# Nanobody design against a Fictibacillus DUF5662 family protein

Target, a DUF5662 family protein from Fictibacillus: MPAYGKYLLYIFEHKLNVFIECWKLGLYVQAFTHDLSKLHPAEFFTYAKKFYSDEKPSEVEWQYAWLHHQHHNKHHWNYWVVDQLKREAVPIPRKFILEMICDYKSISRR

Starting nanobody (VHH), numbered sequentially along the chain: EVQLVESGGGVVQPGGSLRLSCVASRIDVGTGGMAWYRQTPGNQRDWLATIIINDIKFYADSVKGRFTVSRDNAKNTVYLQMNSLRPEDTALYYCRDYKYDYWGQGTLVTVSS

Co-folded model of the target and the binder:
Amino acid sequence: MPAYGKYLLYIFEHKLNVFIECWKLGLYVQAFTHDLSKLHPAEFFTYAKKFYSDEKPSEVEWQYAWLHHQHHNKHHWNYWVVDQLKREAVPIPRKFILEMICDYKSISRR
Amino acid sequence: EVQLVESGGGVVQPGGSLRLSCVASRIDVGTGGMAWYRQTPGNQRDWLATIIINDIKFYADSVKGRFTVSRDNAKNTVYLQMNSLRPEDTALYYCRDYKYDYWGQGTLVTVSS
């Protein structure tokens, strides 16, 4: 299972990088909780295949994992969208905006 | 599958301007989160700008005031307008989507004196 091991290593590296950025901004809770849902079976296996396996997930498999991620992460802008056809989000609380920025700055290798 | 194609890179003198384009397929740039990054040799990719829903835009401090991210939903395209270019802006510029976490192949920008 080299894909799962590689994805676990990625998760650890990414969370550490985001932790550092979040801590600088005083986002102490979010420093620990960022992207924990990636360890949930609804996301983990599909994401690992997506990025680290020759056998890629189907589009439907990927969309399920992505929906789970969106619904469980307030630092994802889609969490705040009521009606996709309007292409609008309700106002996003500042701490989640800041977490998004931390996420963007914390690029790990892909 | 999702594809992102960057274009608009080239050679420009310091102080010049360029507009980069990223044409997307199989995602809606109007509701997706789209970003620009750049990479110089020997370094990790640096985040530059992100546009998300409601035309909310974020910029790295190094480019704020010089670069502008925008999109055209009808063409499913994201742009990076780069003004007041400096030699240190020389890099390979990448477009990224946040839904599928795809990257384009990049477009080279060279700012030479």
């Amino acid at each position: 299972m080299p894909a799962y091991g590689k994805y676990l290593l990625y998760i650890f590296e990414h969370k550490l990088n985001v932790f550092i950025e979040c801590w600088k901004l005083g986002l102490y809770v979010q420093a620990f909780t960022h992207d924990l849902s990636k360890l949930h079976p609804a996301e983990f296996f599909t994401y690992a295949k997506k990025f680290y396996s020759d056998e890629k997930p189907s589009e439907v498999e990927w969309q399920y994992a992505w929906l789970h991620h969106q619904h469980h992460n307030k630092h994802h802008w889609n969490y705040w969208v009521v009606d996709q056809l309007k292409r609008e989000a309700v106002p996003i609380p500042r701490k989640f905006i800041l977490e998004m920025i931390c996420d963007y700055k914390s690029i790990s290798r892909r | 599958e999702v594809q992102l194609v960057e274009s608009g890179g080239g050679v420009v003198q310091p102080g010049g301007s360029l507009r980069l384009s990223c044409v997307a397929s199989r995602i809606d740039v109007g509701t997706g989160g789209m970003a620009w990054y750049r990479q110089t040799p020997g370094n990790q990719r640096d985040w530059l700008a992100t546009i998300i829903i409601n035309d909310i835009k974020f910029y790295a401090d190094s480019v704020k005031g010089r670069f502008t991210v925008s999109r055209d939903n009808a063409k499913n395209t994201v742009y990076l307008q780069m003004n007041s270019l400096r030699p240190e802006d020389t890099a390979l510029y990448y477009c990224r989507d946040y839904k599928y976490d795809y990257w384009g192949q990049g477009t080279l920008v060279t700012v030479s004196s």

All structures and outcomes here were computed rather than measured, and remain unverified predictions.

## 1. Y102D

For Y102D, the predicted outcome was essentially no change in affinity. Tyrosine and aspartate at this CDR3 position both only grazed target K50, so the new negative charge apparently found little use. Binder Y100 gained packing and a hydrogen bond with target E59, without evident benefit. The starting sequence remained the working design.

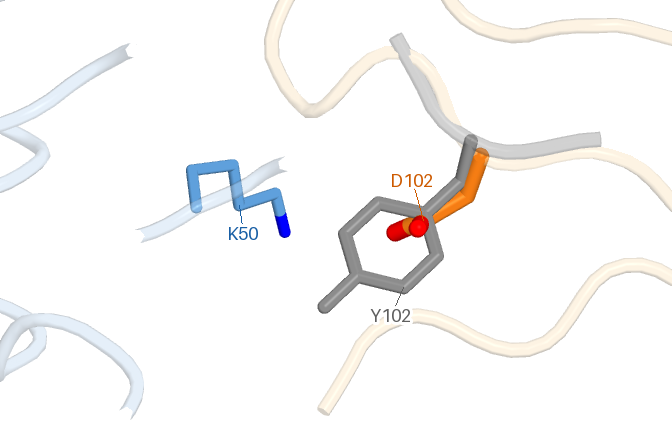
Y102D beside target K50, with the old side chain in gray, the new one in orange and target residues in blue. Dashes in these pictures mark polar contacts in a single prediction; some don't hold up in repeat predictions, and the text doesn't count them.

## 2. G33I

With G33I, the predicted affinity improved. The CDR1 glycine had only brushed target W77, whereas isoleucine packed against target W66, probably supplying a nonpolar surface that the ring had lacked.

The pose also shifted. Binder I56 reached target W77, binder K99 hydrogen-bonded to target Q63, and binder N54 moved its hydrogen bond from the target backbone at A89 to R87. Binder D28 lost its salt bridge with target R87, and binder I53 left target E88. G33I entered the working design.

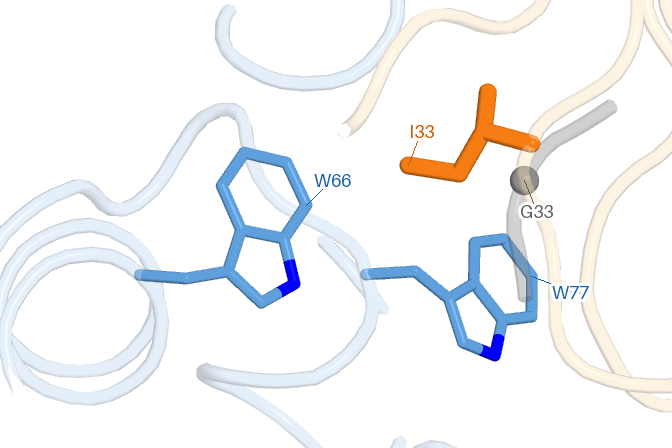
G33I with target W66 and W77.

## 3. I52V and Y100Q

In the variant combining I52V and Y100Q, modelled binding was weaker than in the working design. In CDR2, valine kept the contact with target W77. In CDR3, tyrosine had packed against target K50 and W62 and hydrogen-bonded to E59. Glutamine hydrogen-bonded to K50 and W62 but packed only against W62, and binder K99 lost its bond to target Q63. The new polar contacts may not have repaid the loss of the ring, although the valine could also have been responsible. Neither substitution was kept.

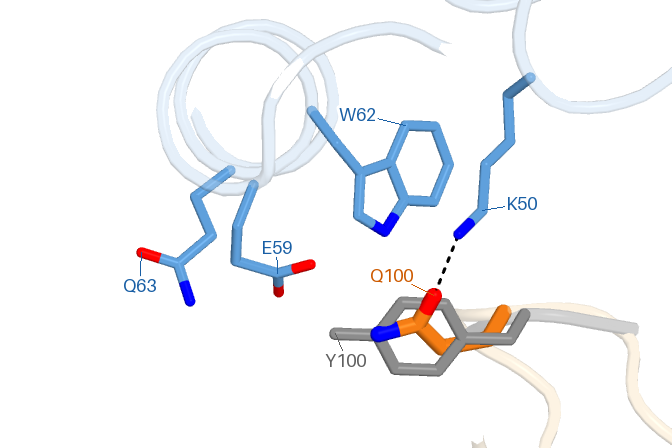
Y100Q with target K50, E59, W62 and Q63.

## 4. D101L

D101L gave a predicted loss of affinity. Both side chains at this CDR3 position packed against target F51, so the more hydrophobic leucine found no new partner. Binder R45 gained a backbone hydrogen bond to target S108, while binder I33 lost target W66. That loss may have mattered, but the contacts offered no firm explanation. D101 stayed.

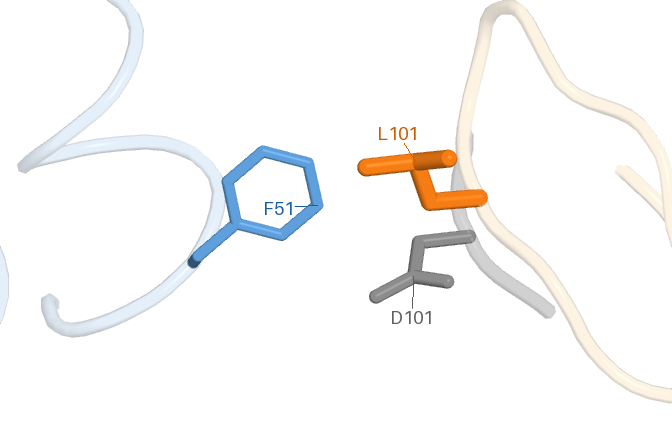
D101L beside target F51.

## 5. N54W and Y100H

For the N54W and Y100H variant, the computed affinity rose. In CDR2, asparagine had offered a hydrogen bond to the backbone of target R87. Tryptophan instead lay across target V81, Q84, R87 and A89 and hydrogen-bonded to the Q84 backbone. In CDR3, histidine preserved the packing against target K50 and W62 but gave up the bond to E59.

Binder I33 gained target W77 as binder I56 lost it, binder I53 moved from target R87 to Q84, and binder Y98 reached target W66. The broad tryptophan ring was a plausible source of the gain, though the two substitutions were not separated. Both were carried forward.

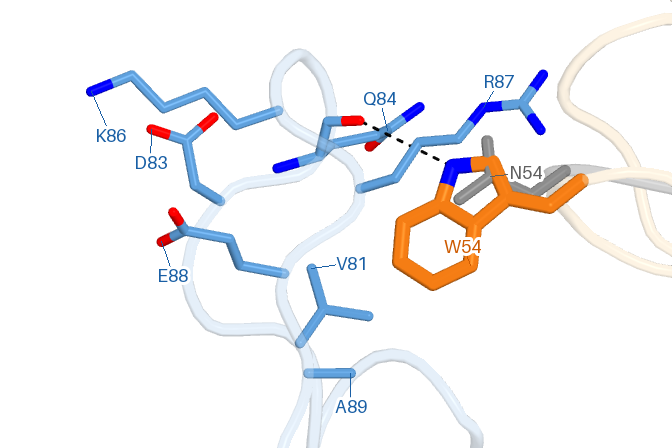
N54W with target V81, Q84, R87, A89 and their neighbours.

## 6. T50F

In the T50F variant, predicted binding was far weaker than in the working design. The CDR2 threonine had packed against target Y104, and with phenylalanine no reliable bound arrangement emerged. The space beside Y104 was probably too tight for a rigid ring. T50 was retained.

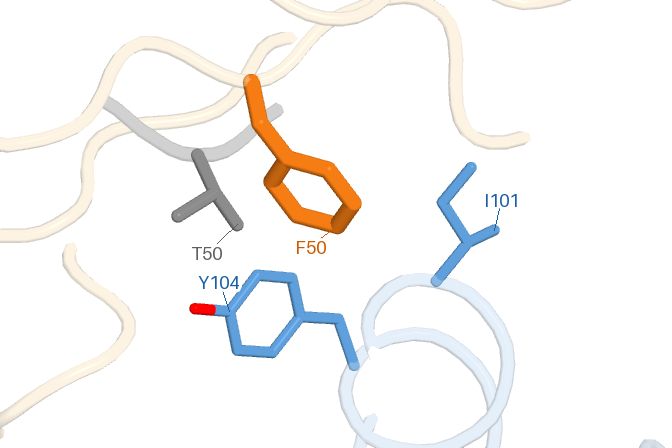
T50F with target I101 and Y104.

## 7. K99H

For K99H, the prediction was a loss of affinity. The CDR3 lysine had packed against target W62 and W66 while hydrogen-bonding to Q63. Histidine kept the packing without the bond. Binder Y98 also lost target W66 and H76, and binder H100 lost target K50, although binder W103 gained target I107. Lysine seemed to suit this site because its long chain could lie along the rings and still deliver a polar tip. It stayed.

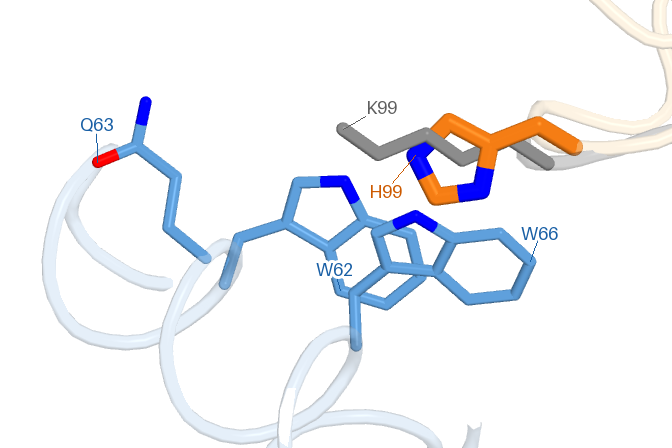
K99H with target W62, Q63 and W66.

## 8. W54G and K99P

With W54G and K99P together, the predicted affinity declined sharply. The complex could not be modelled with confidence. Glycine removed the CDR2 ring that had covered target V81, Q84, R87 and A89. Proline removed the side chain that had reached target Q63 and may also have constrained CDR3. Either could have done the damage, and both were dropped.

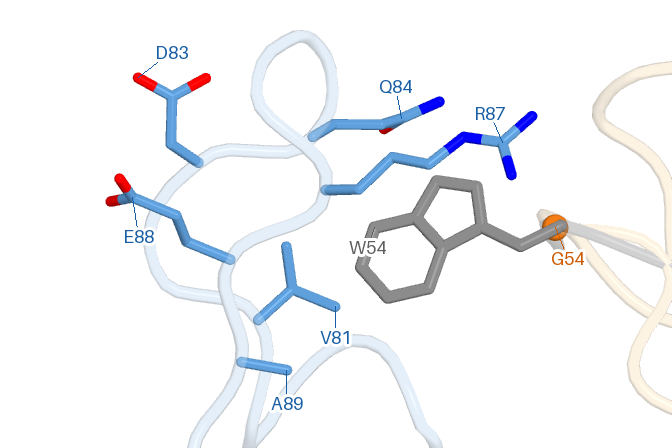
W54G laid onto the earlier design's pose, with target V81, Q84, R87 and A89 among the residues drawn.

## 9. T50F and W54Y

In the variant carrying T50F and W54Y, binding was expected to be far weaker than in the working design. No dependable pose was found. T50F alone had behaved the same way, so crowding at target Y104 could have accounted for the result. The variant therefore said little about tyrosine in place of tryptophan against target V81 and its neighbours. It was discarded.

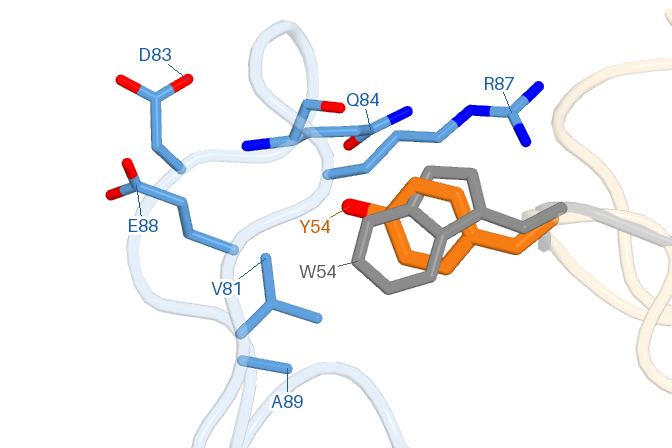
W54Y laid onto the earlier design's pose, with target V81, D83, Q84, R87, E88 and A89.

## 10. I33V and K99V

I33V with K99V produced a predicted loss of affinity. In CDR1, valine kept target W77 but no longer reached W66. In CDR3, valine kept target W66 but lost W62 and the hydrogen bond to Q63. Binder Y98, H100 and D101 also lost their packing against target W66, K50 and F51, respectively. Shorter side chains appeared to loosen this aromatic part of the interface, though their separate effects were unknown. Neither was kept.

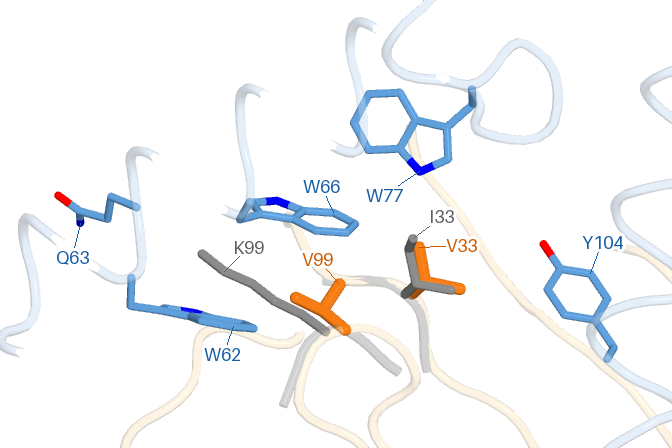
K99V and I33V with target W62, Q63, W66, W77 and Y104.

## 11. T50I and D101P

For the T50I and D101P variant, the modelled affinity declined. Isoleucine still packed against target Y104, and proline against target F51. In the framework, binder Y37 gained target S108, and binder Q44 gained packing and a hydrogen bond with target R109. Meanwhile, binder I33 left target W77, and binder I53 and W54 lost their packing and backbone hydrogen bond, respectively, at target Q84. Extra bulk at binder position 50 or a stiffer CDR3 could have been the cost, but the contacts did not settle this. The working design was unchanged.

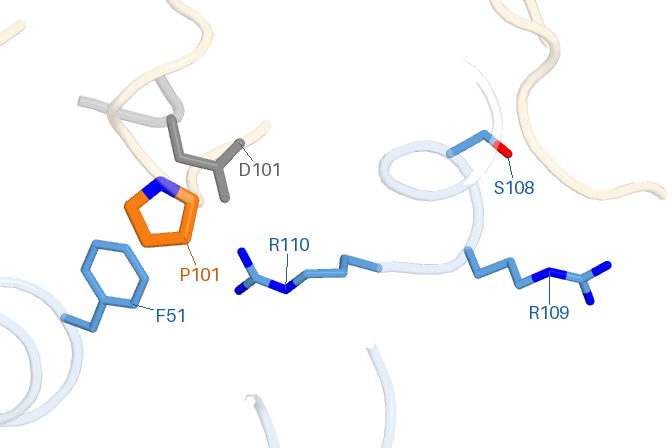
D101P with target F51, S108, R109 and R110.

## 12. W54Y and K99I

In the variant pairing W54Y with K99I, computed binding was much weaker than in the working design. There was no trustworthy pose to inspect. Tyrosine put a smaller ring where tryptophan had covered target V81, Q84, R87 and A89, and the isoleucine side chain could not hydrogen-bond to target Q63. Since W54Y had appeared only alongside other substitutions, its own effect stayed unresolved. Both were rejected.

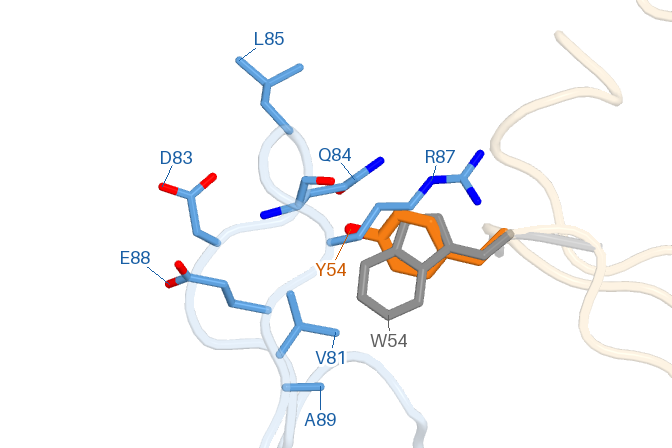
W54Y laid onto the earlier design's pose, with target V81, Q84, L85, R87 and nearby residues.

## 13. R96H

For R96H, the predicted outcome was a large gain of affinity. The CDR3 arginine had made no consistent target contact, and in the starting design it had sat near the like charge of target R110. The compact, mostly neutral histidine packed against target I107, so it probably both eased repulsion and improved the fit.

The framework engaged further: binder Y37 packed against target S108, binder Q44 against target R109, and binder R45 made a backbone hydrogen bond to target S108. Binder I33 lost target W77, and binder I53 and W54 lost their packing and hydrogen bond, respectively, at target Q84. Much the same exchange had occurred in variant 11, which pointed to position 96 itself as the source of the gain. R96H joined the working design.

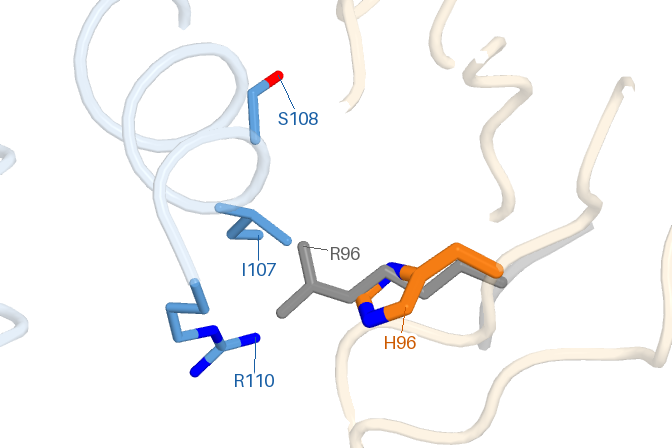
R96H with target I107, S108 and R110.

## 14. K99G and H100F

With K99G and H100F, the expected affinity fell. Glycine only skimmed target F51 and W62, giving up lysine's packing against W62 and W66 and its bond to Q63. Phenylalanine kept histidine's contact with target W62 and added K50. Given the K99H result, losing the lysine was the likelier cause, although H100F was not tested alone. Neither was carried forward.

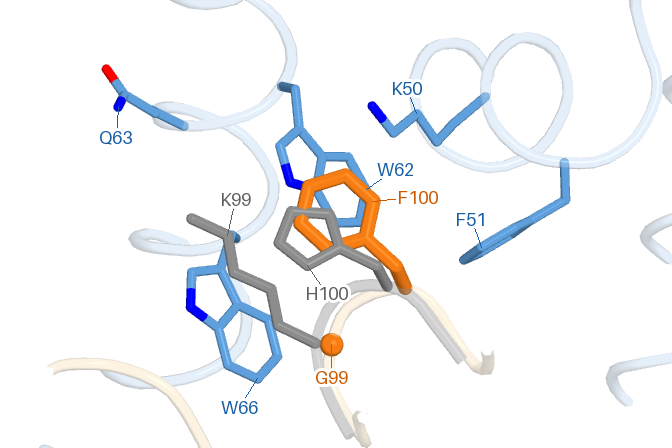
K99G and H100F with target K50, F51, W62, Q63 and W66.

## 15. T50S

In the T50S variant, predicted binding was about as strong as in the working design. Serine still packed against target Y104, and binder F58 picked up target M100. Threonine's methyl group thus seemed dispensable, consistent with a snug site that tolerated a smaller residue but not phenylalanine. T50 stayed.

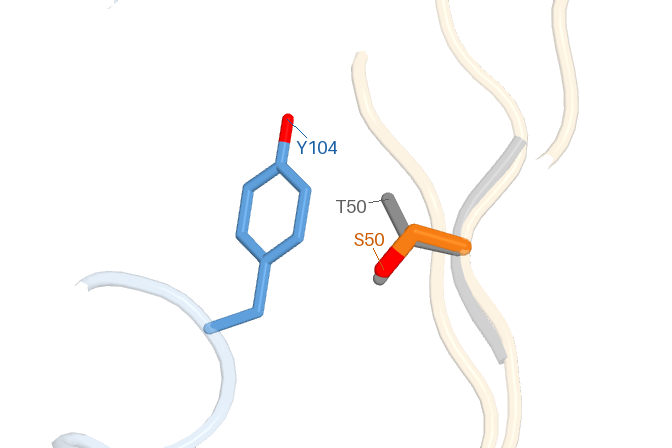
T50S beside target Y104.

## 16. Y98L

Y98L led to a predicted loss of affinity. The CDR3 tyrosine had packed against target W66, H76, D103, Y104 and I107 and hydrogen-bonded to D103. Leucine held only Y104 and I107, presumably because it lacked the ring's reach and hydroxyl.

Binder I33 regained target W77, and binder I53 and W54 recovered their contacts at target Q84. However, binder Y37 lost target S108, and binder W54 and I56 both left target W77. Y98 was retained.

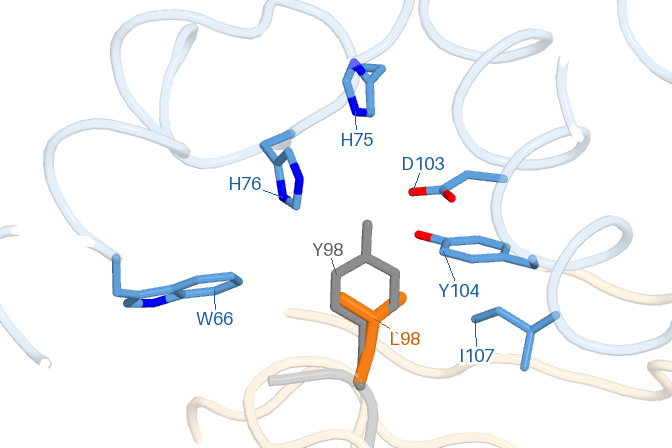
Y98L with target W66, H75, H76, D103, Y104 and I107.

## 17. I52L

For the I52L variant, the predicted affinity held roughly steady. Leucine packed against target W77 as isoleucine had, suggesting that the branching of this CDR2 side chain mattered little. Binder W54 lost target W77, while binder F58 exchanged target Y104 for M100. The working design kept I52.

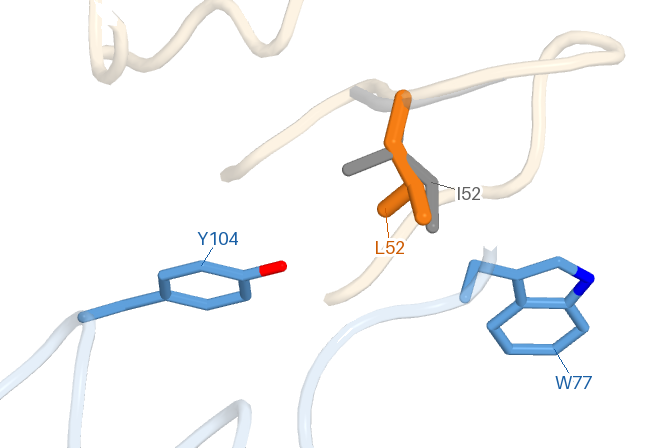
I52L with target W77 and Y104.

## 18. W54F

In the W54F variant, modelled binding was comparable to that of the working design. Phenylalanine preserved the packing against target W77, V81, Q84 and R87, lost E88 and A89, and gained a backbone hydrogen bond with R87. A smaller aromatic ring therefore appeared sufficient, at least with H96 present. W54 stayed.

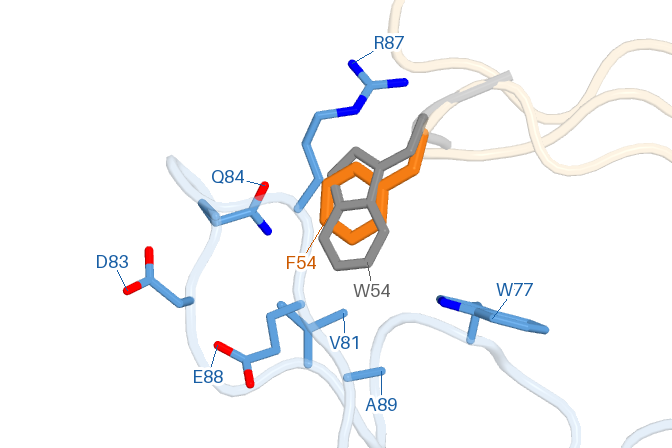
W54F with target W77, V81, Q84, R87, E88 and A89 among the residues drawn.

## The resulting design

The best design was variant 13, carrying G33I, N54W, R96H and Y100H. Its interface was modelled with confidence, and it was predicted to bind far better than the starting nanobody.

Final sequence: EVQLVESGGGVVQPGGSLRLSCVASRIDVGTGIMAWYRQTPGNQRDWLATIIIWDIKFYADSVKGRFTVSRDNAKNTVYLQMNSLRPEDTALYYCHDYKHDYWGQGTLVTVSS

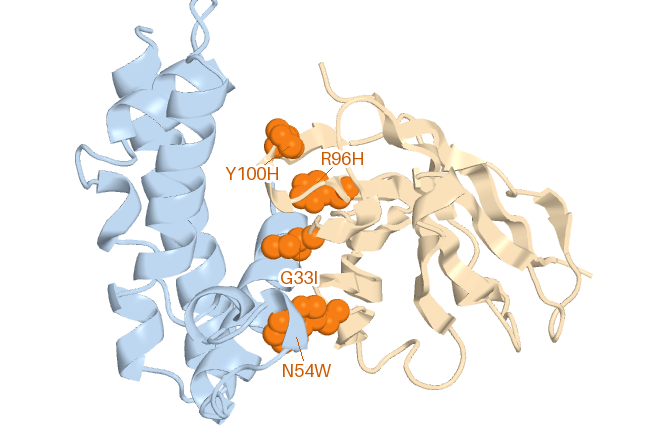
The whole final complex, with the target in pale blue, the binder in pale orange and side chains that differ from the start as orange spheres.

## What the target wanted from a binder

The predictions favored close packing against the target's aromatic residues, supported by well-placed polar groups. In CDR3, that meant histidine at 96 against target I107, tyrosine at 98 reaching target W66 and D103, and lysine at 99 spanning target W62, W66 and Q63. Binder H100 rested against target W62, and binder D101 formed a salt bridge with target R110.

In CDR1, the predictions favored isoleucine at 33 against target W66. In CDR2, they supported a small threonine or serine at 50 beside target Y104, isoleucine or leucine at 52 against target W77, and tryptophan or phenylalanine at 54 over target V81, Q84 and R87. Binder Y37, W47 and F58 covered the target helix around I101 and Y104, although they were never varied.

The predictions argued against arginine at binder position 96, phenylalanine at 50, and leucine at 98 or 101. Every variant that replaced binder K99 was also predicted to bind less well, though only K99H tested that position alone.